Interviewer: How does a binder grip a site made of exposed strand edges and a largely nonpolar helix face? Backbone groups need hydrogen-bond partners, and greasy side chains need cover. The target is the enamine deaminase RidA from Actinomycetes.

Its sequence is: MYLAGQCPVAADGSVAEGVLPQVDQVVANTAAALEFAGAEPADVVRTVVYVVTADRAVLSEVWDRLTGSEIGEAFTSASTLVGVAQLGFEGQLVELDVTAALD

The starting 91-residue minibinder is: SLYIRAVAGVLMKIDGKLLAGIEIEFRNENMTVRNYLFFDADAELPYLLIIIEYDKNGRKLKREIRRFKTREDMRDAFQETRRRVEASANQ

Predicted complex (target, then binder):
């Protein structure tokens, strides 16, 4: 079973182990959502990146992975990168919220 | 301007089953339409679209739940919600 252009978190609530594999999943899901909505990464005007970490080195790794990804152009916009104590799902280490603007 | 907000990896319990999907919101100064898009491989109509409309003050106007056989039919219905928001700019 494959969701073309979409890659949601598995229905059992599972997430990949490790922050960078989760970044890759979030990238795929965000790319699919933007495409579905009729927007491109270059249309993004705001991002918020949440990472479960107290370590700035982890924040840097996440940022580098995001900016080098297929949606990397989204991160030339106004962006917030923040370490947090927890996110809402068991095992969740990263969350990405993007806003695009079209004329 | 049209603003599009996307949040990947949302979870919702629907008919006792936990589903994973995407939130996509279309917004301008007059209204907001928030869409939740889910896939349930076990359902007869596996593509699920939940639509919530809000006025410019953030008050919920209505909620729709729609199911589709194909991804394309869900995409067409979802894209119509974008046009609802765009049309509100021309009132």

Designer: In the starting model, the binder's first strand pairs with the target strand running from Val98 to Leu102, while other binder side chains cover target helix residues Ala33, Phe36 and Ala37. All structures and binding effects here are computed, not measured in a laboratory.

Interviewer: Mutations refer to the binder, and the template is the best design so far. Real talk, is Arg5→Leu bad news for binding?

Designer: No, the prediction is neutral, so the template stays. This first-strand arginine forms a salt bridge with target Asp97. Leucine only grazes target Val98 and Thr99, and the pose shifts. The charge pair appears dispensable.

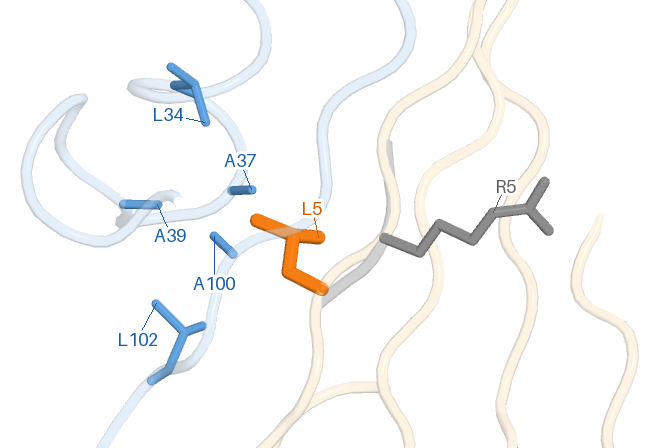
Arg5→Leu near target Leu34, Ala37 and Leu102, with the old binder overlaid on the new pose, the old side chain gray, the new one orange and target residues blue. Here and below, any dashes link polar atoms that lie close in one sampled model; the discussion ignores those that don't recur across predictions.

Interviewer: Does Ala6→Ile reduce the binder's affinity for the target?

Designer: No, it raises predicted affinity and becomes the template. Alanine offers just a backbone hydrogen bond to target Val98. Isoleucine keeps it and nestles against target Ala33, Leu34 and Val98. Its branched, nonpolar side chain suits a strand and probably fills space between the target's helix and sheet.

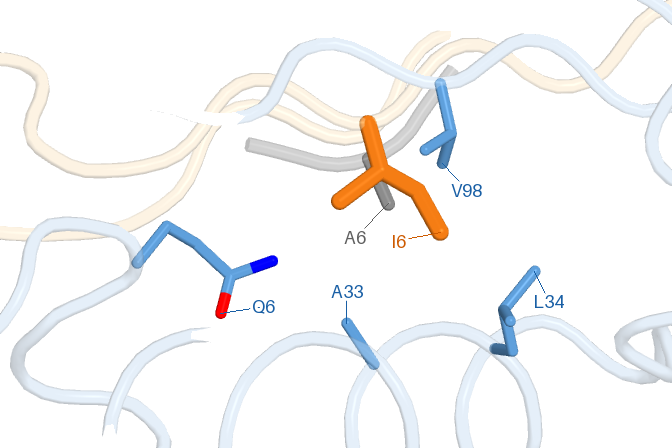
Ala6→Ile with target Ala33, Leu34 and Val98.

Interviewer: What does Leu2→Asn/Ile4→Val do to the strength of the complex?

Designer: Weakens it, in the model. Both first-strand positions keep their backbone bonds, and valine still reaches target Leu102, but asparagine gives up leucine's side-chain contact with that residue. Less nonpolar cover may be the cost, though I can't separate the two mutations.

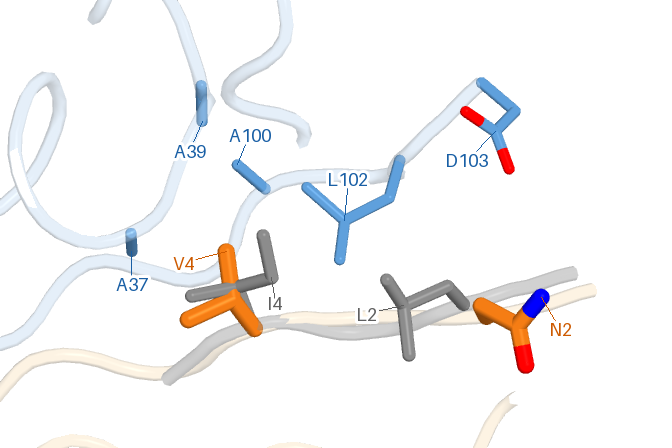
Leu2→Asn/Ile4→Val with target Ala100 and Leu102.

Interviewer: Say whether Arg75→Tyr/Phe78→Val raises binding.

Designer: It doesn't; predicted binding is flat, and the template stands. On the binder's helix, tyrosine takes over arginine's contact with target Phe36, while valine loses phenylalanine's hold on target Phe36 and Ala37. The pose shifts and binder Ile22 meets target Asn29, perhaps compensating.

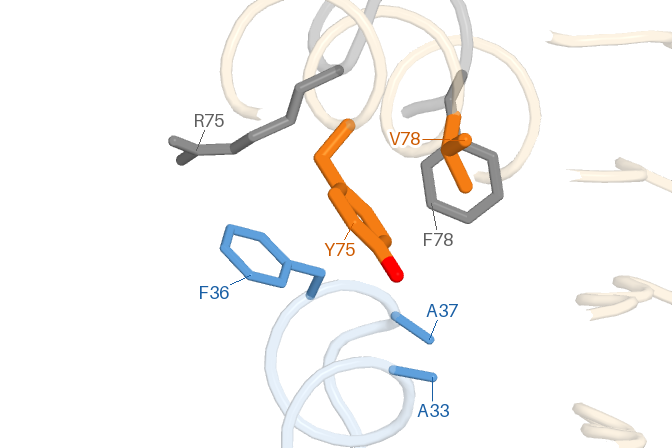
Arg75→Tyr/Phe78→Val with target Ala33, Phe36 and Ala37.

Interviewer: Is Ile22→Gln/Leu37→Trp bad news for binding?

Designer: Yes, modelled binding suffers. Binder loop residue 22 leaves target Leu3, and residue 37, on the fifth strand, leaves target Phe36. Both now lie against target Gln6, and binder Ile6 loses its side-chain contact with target Val98. Trading nonpolar partners for a polar one may explain the decline.

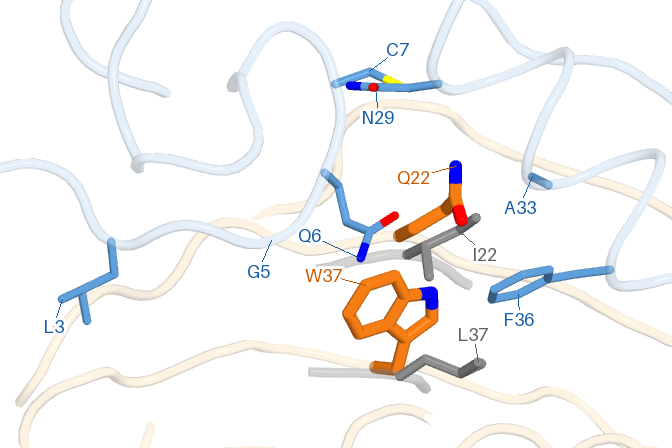
Ile22→Gln/Leu37→Trp with target Leu3, Gln6 and Phe36.

Interviewer: Does Ile24→Asp reduce affinity?

Designer: Yes, it is predicted to. The fourth-strand isoleucine lightly brushes target Ala33, Phe36 and Ala37, and aspartate only skims Ala37. Little contact is lost, but a carboxylate beside this nonpolar patch probably sheds water without finding a partner.

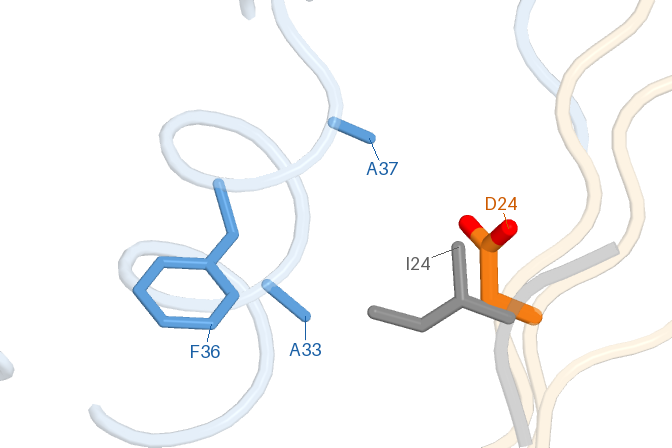
Ile24→Asp with target Ala33, Phe36 and Ala37.

Interviewer: What does Ile22→Leu/Phe78→Ile do to the complex?

Designer: Strengthens it in the prediction, and both mutations enter the template. Binder residue 22 moves from target Leu3 to faint contact with Asn29 and Ala33, while binder Ile78 keeps target Phe36 but lets go of Ala37. Meanwhile binder Ile24 settles against target Phe36, and binder Arg75 forms a salt bridge with target Glu35. A better fit along the target helix seems likely, but neither mutation can take sole credit.

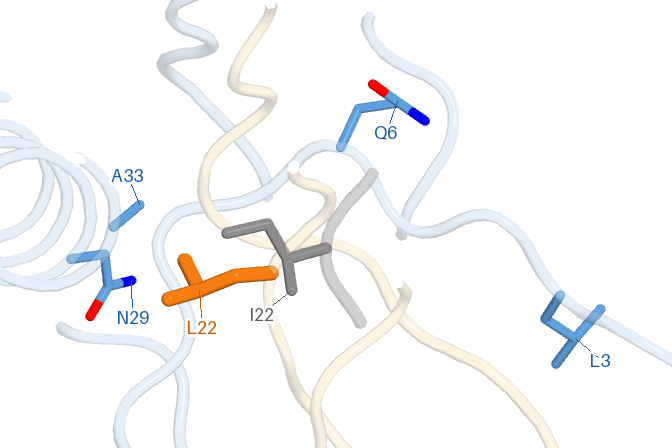
Ile22→Leu with target Leu3, Asn29 and Ala33.

Interviewer: Say whether Ile24→Ala raises binding.

Designer: It doesn't; it lowers computed binding. Isoleucine now rests against target Ala33 and Phe36, and alanine holds neither. Together with the aspartate result, this suggests the position needs nonpolar bulk.

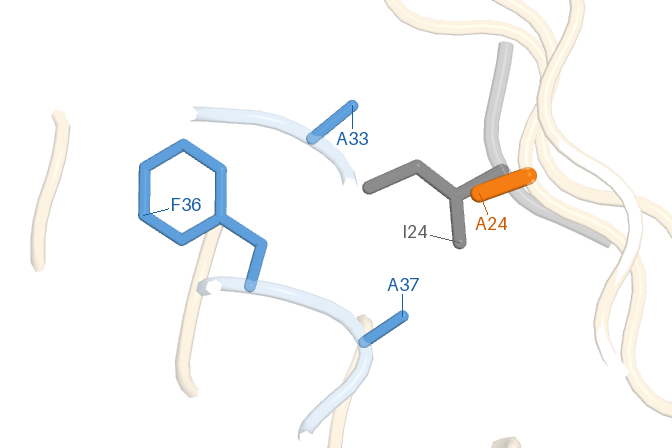
Ile24→Ala with target Ala33, Phe36 and Ala37.

Interviewer: Real talk, is Leu37→Pro bad news?

Designer: No, good news: predicted binding rises, and this becomes the template. Leucine touches target Phe36, whereas proline has no lasting target contact. The gains come elsewhere: binder Val7 meets target Gln6, and binder Ala8 tucks against target Val26 and hydrogen-bonds through its backbone to Asn29. Proline restricts the backbone and may change how the binder sits, but its own contacts don't explain the improvement.

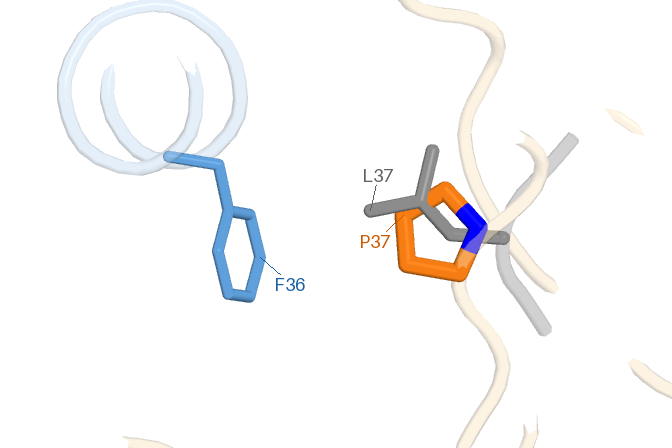
Leu37→Pro with target Phe36.

Interviewer: Does Ile6→Arg/Leu22→Phe reduce affinity?

Designer: Yes, predicted affinity falls sharply. Arginine loses isoleucine's contacts with target Ala33 and Leu34, and even the backbone bond to Val98. Phenylalanine keeps leucine's contacts with target Asn29, Ala32 and Phe36 but drops Ala33. A long, charged side chain seems ill suited to the greasy recess at binder position 6, though this pair alone can't assign blame.

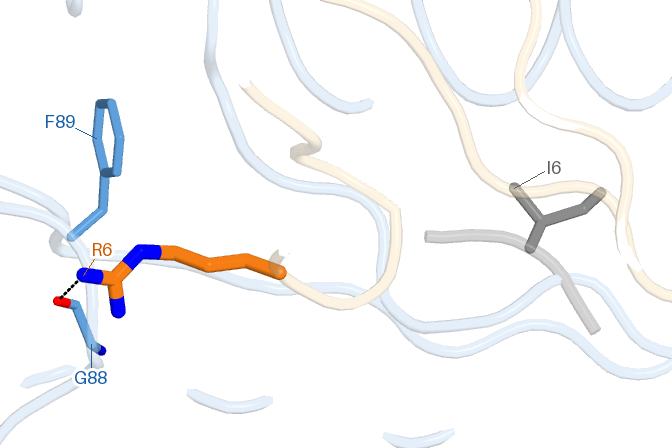
Ile6→Arg near target Gly88 and Phe89, with the old binder overlaid on the new pose.

Interviewer: What does Leu22→Phe do by itself?

Designer: Weakens the modelled complex, though less severely. The ring touches the same target residues as leucine, Asn29, Ala32, Ala33 and Phe36, but binder Ala8 loses target Val26. Extra bulk may nudge that neighboring loop away. The comparison suggests Arg6 adds substantial damage in the preceding design.

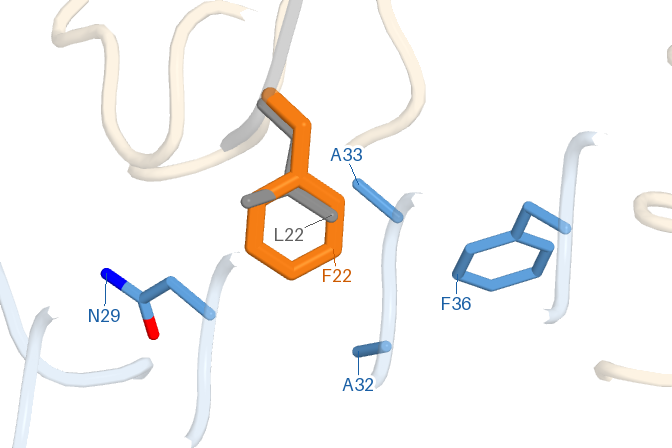
Leu22→Phe with target Asn29, Ala32, Ala33 and Phe36.

Interviewer: Say whether Ile6→Ala raises binding.

Designer: It doesn't; it lowers predicted binding greatly. The backbone bond to target Val98 survives, but the contacts with Ala33 and Leu34 vanish. Binder Ala8 and Leu11 also lose hydrogen bonds to target Asn29 and Gly5, respectively. Isoleucine seems to anchor more than its immediate surroundings.

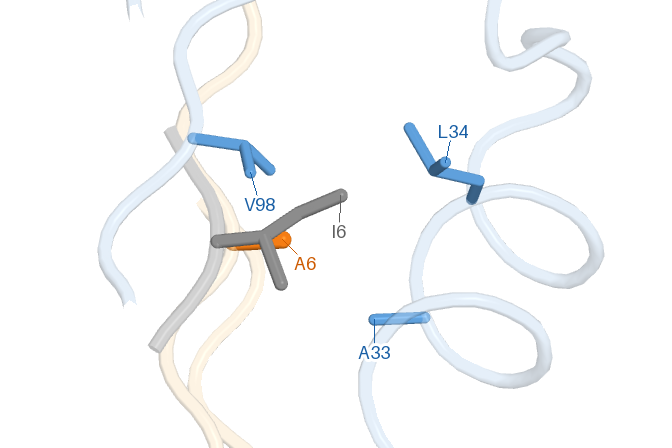
Ile6→Ala with target Ala33, Leu34 and Val98.

Interviewer: Is Ala20→Leu/Met74→Tyr bad news for binding?

Designer: Yes, binding is expected to suffer. On the binder's third strand, alanine touches target Val9 and Ala11, while leucine spreads across Cys7, Pro8, Val9, Phe89 and Gln92. On the binder's helix, tyrosine only skims target Phe36, which methionine covers. The pose shifts, and binder Ala8 loses its bond to target Asn29. Added bulk may displace more than it contributes.

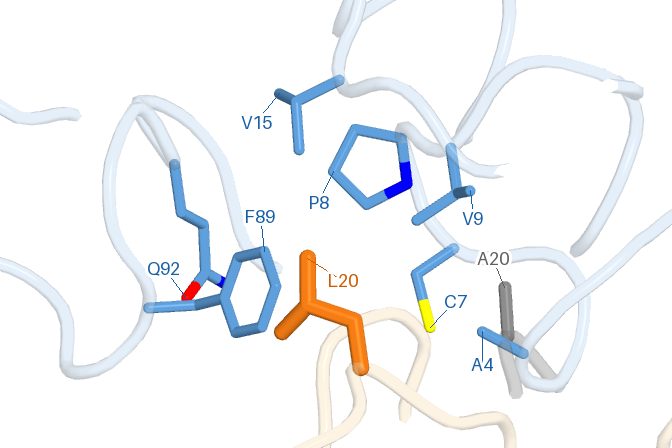
Ala20→Leu near target Cys7, Pro8, Val9 and Phe89, with the old binder overlaid on the new pose.

Interviewer: Does Val7→Gln/Val10→Ser reduce affinity?

Designer: Yes, the prediction has it falling. The valines, on the binder's first and second strands, lie against target Gln6 and Leu3, respectively. Glutamine instead hydrogen-bonds to target Glu95, which serine just grazes. The pose shifts, and binder Gly9 and Leu11 lose backbone pairing with target Cys7 and Ala4. The new polar bonds apparently don't repay those losses.

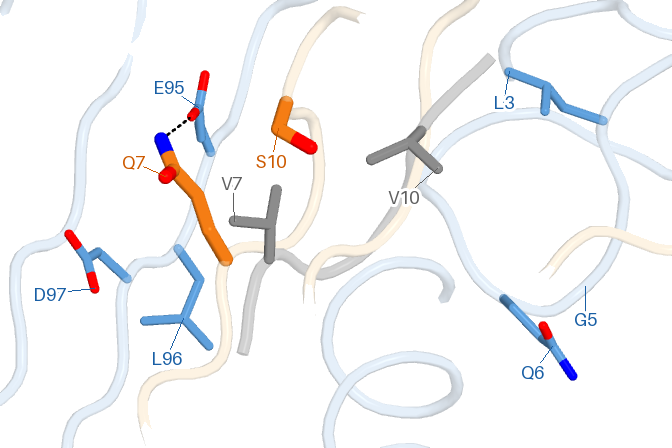
Val7→Gln/Val10→Ser with target Leu3, Gln6 and Glu95.

Interviewer: What does Arg5→Asn/Arg82→Lys do to the strength of the complex?

Designer: Nothing notable is predicted, so the template is unchanged. Asparagine swaps the salt bridge with target Asp97 for a hydrogen bond to Thr99. On the binder's helix, lysine keeps arginine's bond to the backbone of target Ala37 but not Gly38, and binder Gln79 adds one to Ala37. These polar contacts look interchangeable.

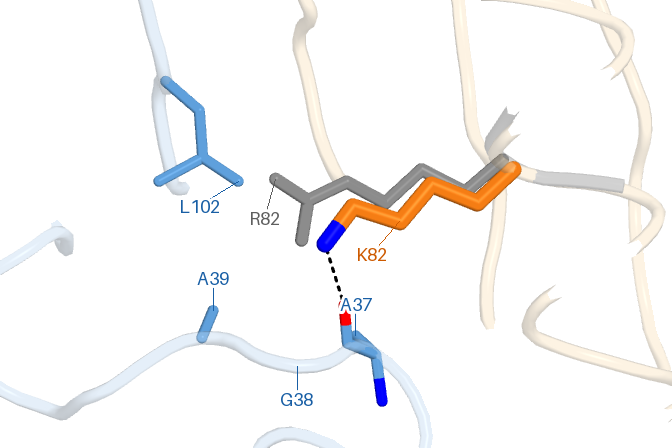
Arg82→Lys with target Ala37 and Gly38.

Interviewer: Say whether Val10→Tyr raises binding.

Designer: It doesn't; modelled binding drops. Valine sits against target Leu3, while tyrosine finds no stable partner. The pose shifts, taking binder Ala8 away from target Val26 and Asn29. With serine also part of a poorer design, a compact nonpolar side chain seems the best fit here.

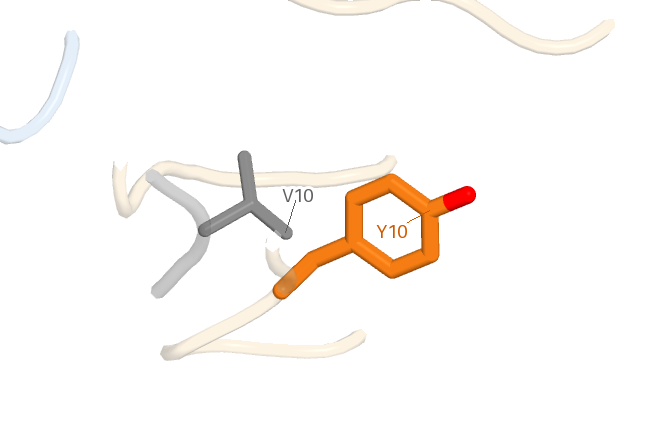
Val10→Tyr with the old binder overlaid on the new pose and no target residue near enough to draw.

Interviewer: Real talk, is Ala8→Leu bad news?

Designer: Yes, predicted binding suffers badly. This loop alanine fits against target Val26 and Thr30, with its backbone bonded to Asn29. Leucine lies against target Cys7 and Leu96 instead, and binder Gly9 and Leu11 lose their pairing with target Cys7 and Ala4. The niche probably has room for little more than a methyl group.

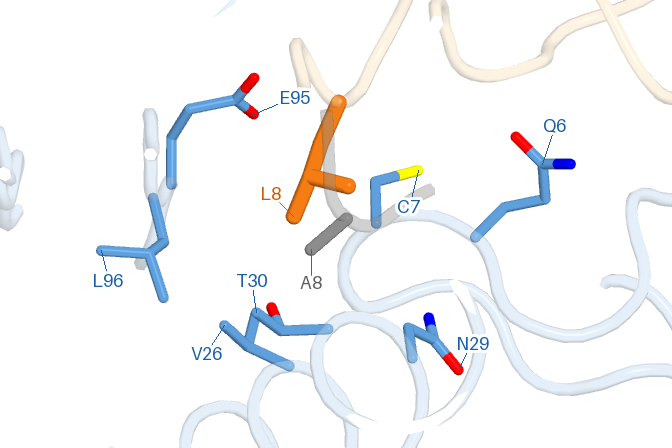
Ala8→Leu with target Cys7, Val26, Asn29, Thr30 and Leu96.

Interviewer: Does Arg71→Glu reduce affinity?

Designer: Yes, by a wide margin in the prediction. From the binder's helix, arginine forms a salt bridge with target Glu35 and leans on Phe36. Glutamate loses both and hydrogen-bonds to the backbone of target Leu3 in a shifted pose, where binder Ala8 also leaves target Val26 and Asn29. Repulsion from Glu35 is a plausible cause.

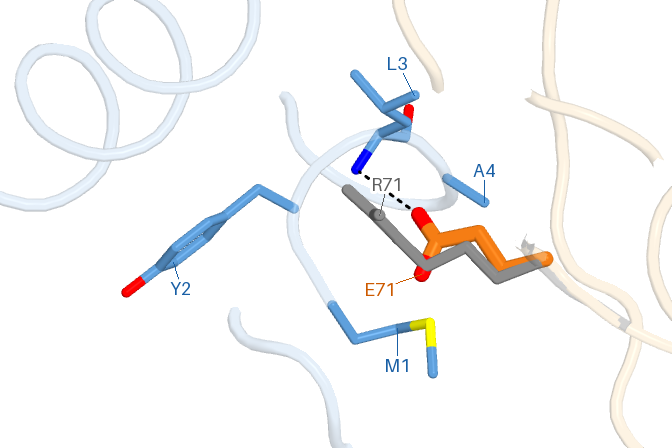
Arg71→Glu near target Met1, Tyr2, Leu3 and Ala4, with the old binder overlaid on the new pose.

Interviewer: Which design comes out best overall?

Designer: The one carrying Ala6→Ile/Ile22→Leu/Leu37→Pro/Phe78→Ile. It is predicted to bind far better than the starting design, with a confidently modelled interface.

Its sequence is: SLYIRIVAGVLMKIDGKLLAGLEIEFRNENMTVRNYPFFDADAELPYLLIIIEYDKNGRKLKREIRRFKTREDMRDAIQETRRRVEASANQ

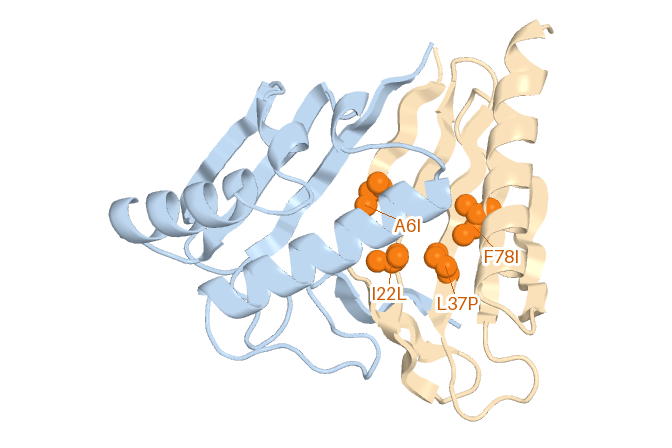
The final complex, with the target pale blue, the binder pale orange and side chains that differ from the start as orange spheres.

Interviewer: So what does this target want from a binder?

Designer: The predictions favor backbone pairing along two target edges: binder residues 2, 4 and 6 with target Leu102, Ala100 and Val98, and binder residues 9, 11 and 13 with the target stretch from Tyr2 to Cys7. They also favor closely fitted nonpolar side chains. On the binder, that means isoleucine at 6 against target Ala33 and Leu34, a small alanine at 8 beside target Val26, and valine at 10 against target Leu3. Binder Leu22, Ile24 and Ile78 cover the target helix around Phe36, and a positive charge at binder position 71 complements target Glu35.

Binder positions 5 and 82 appear more forgiving, and proline at 37 helps without a steady contact of its own. The predictions argue against shrinking or charging binder positions 6 and 24, enlarging 8, placing aromatic rings at 10 or 22, or putting an acid at 71.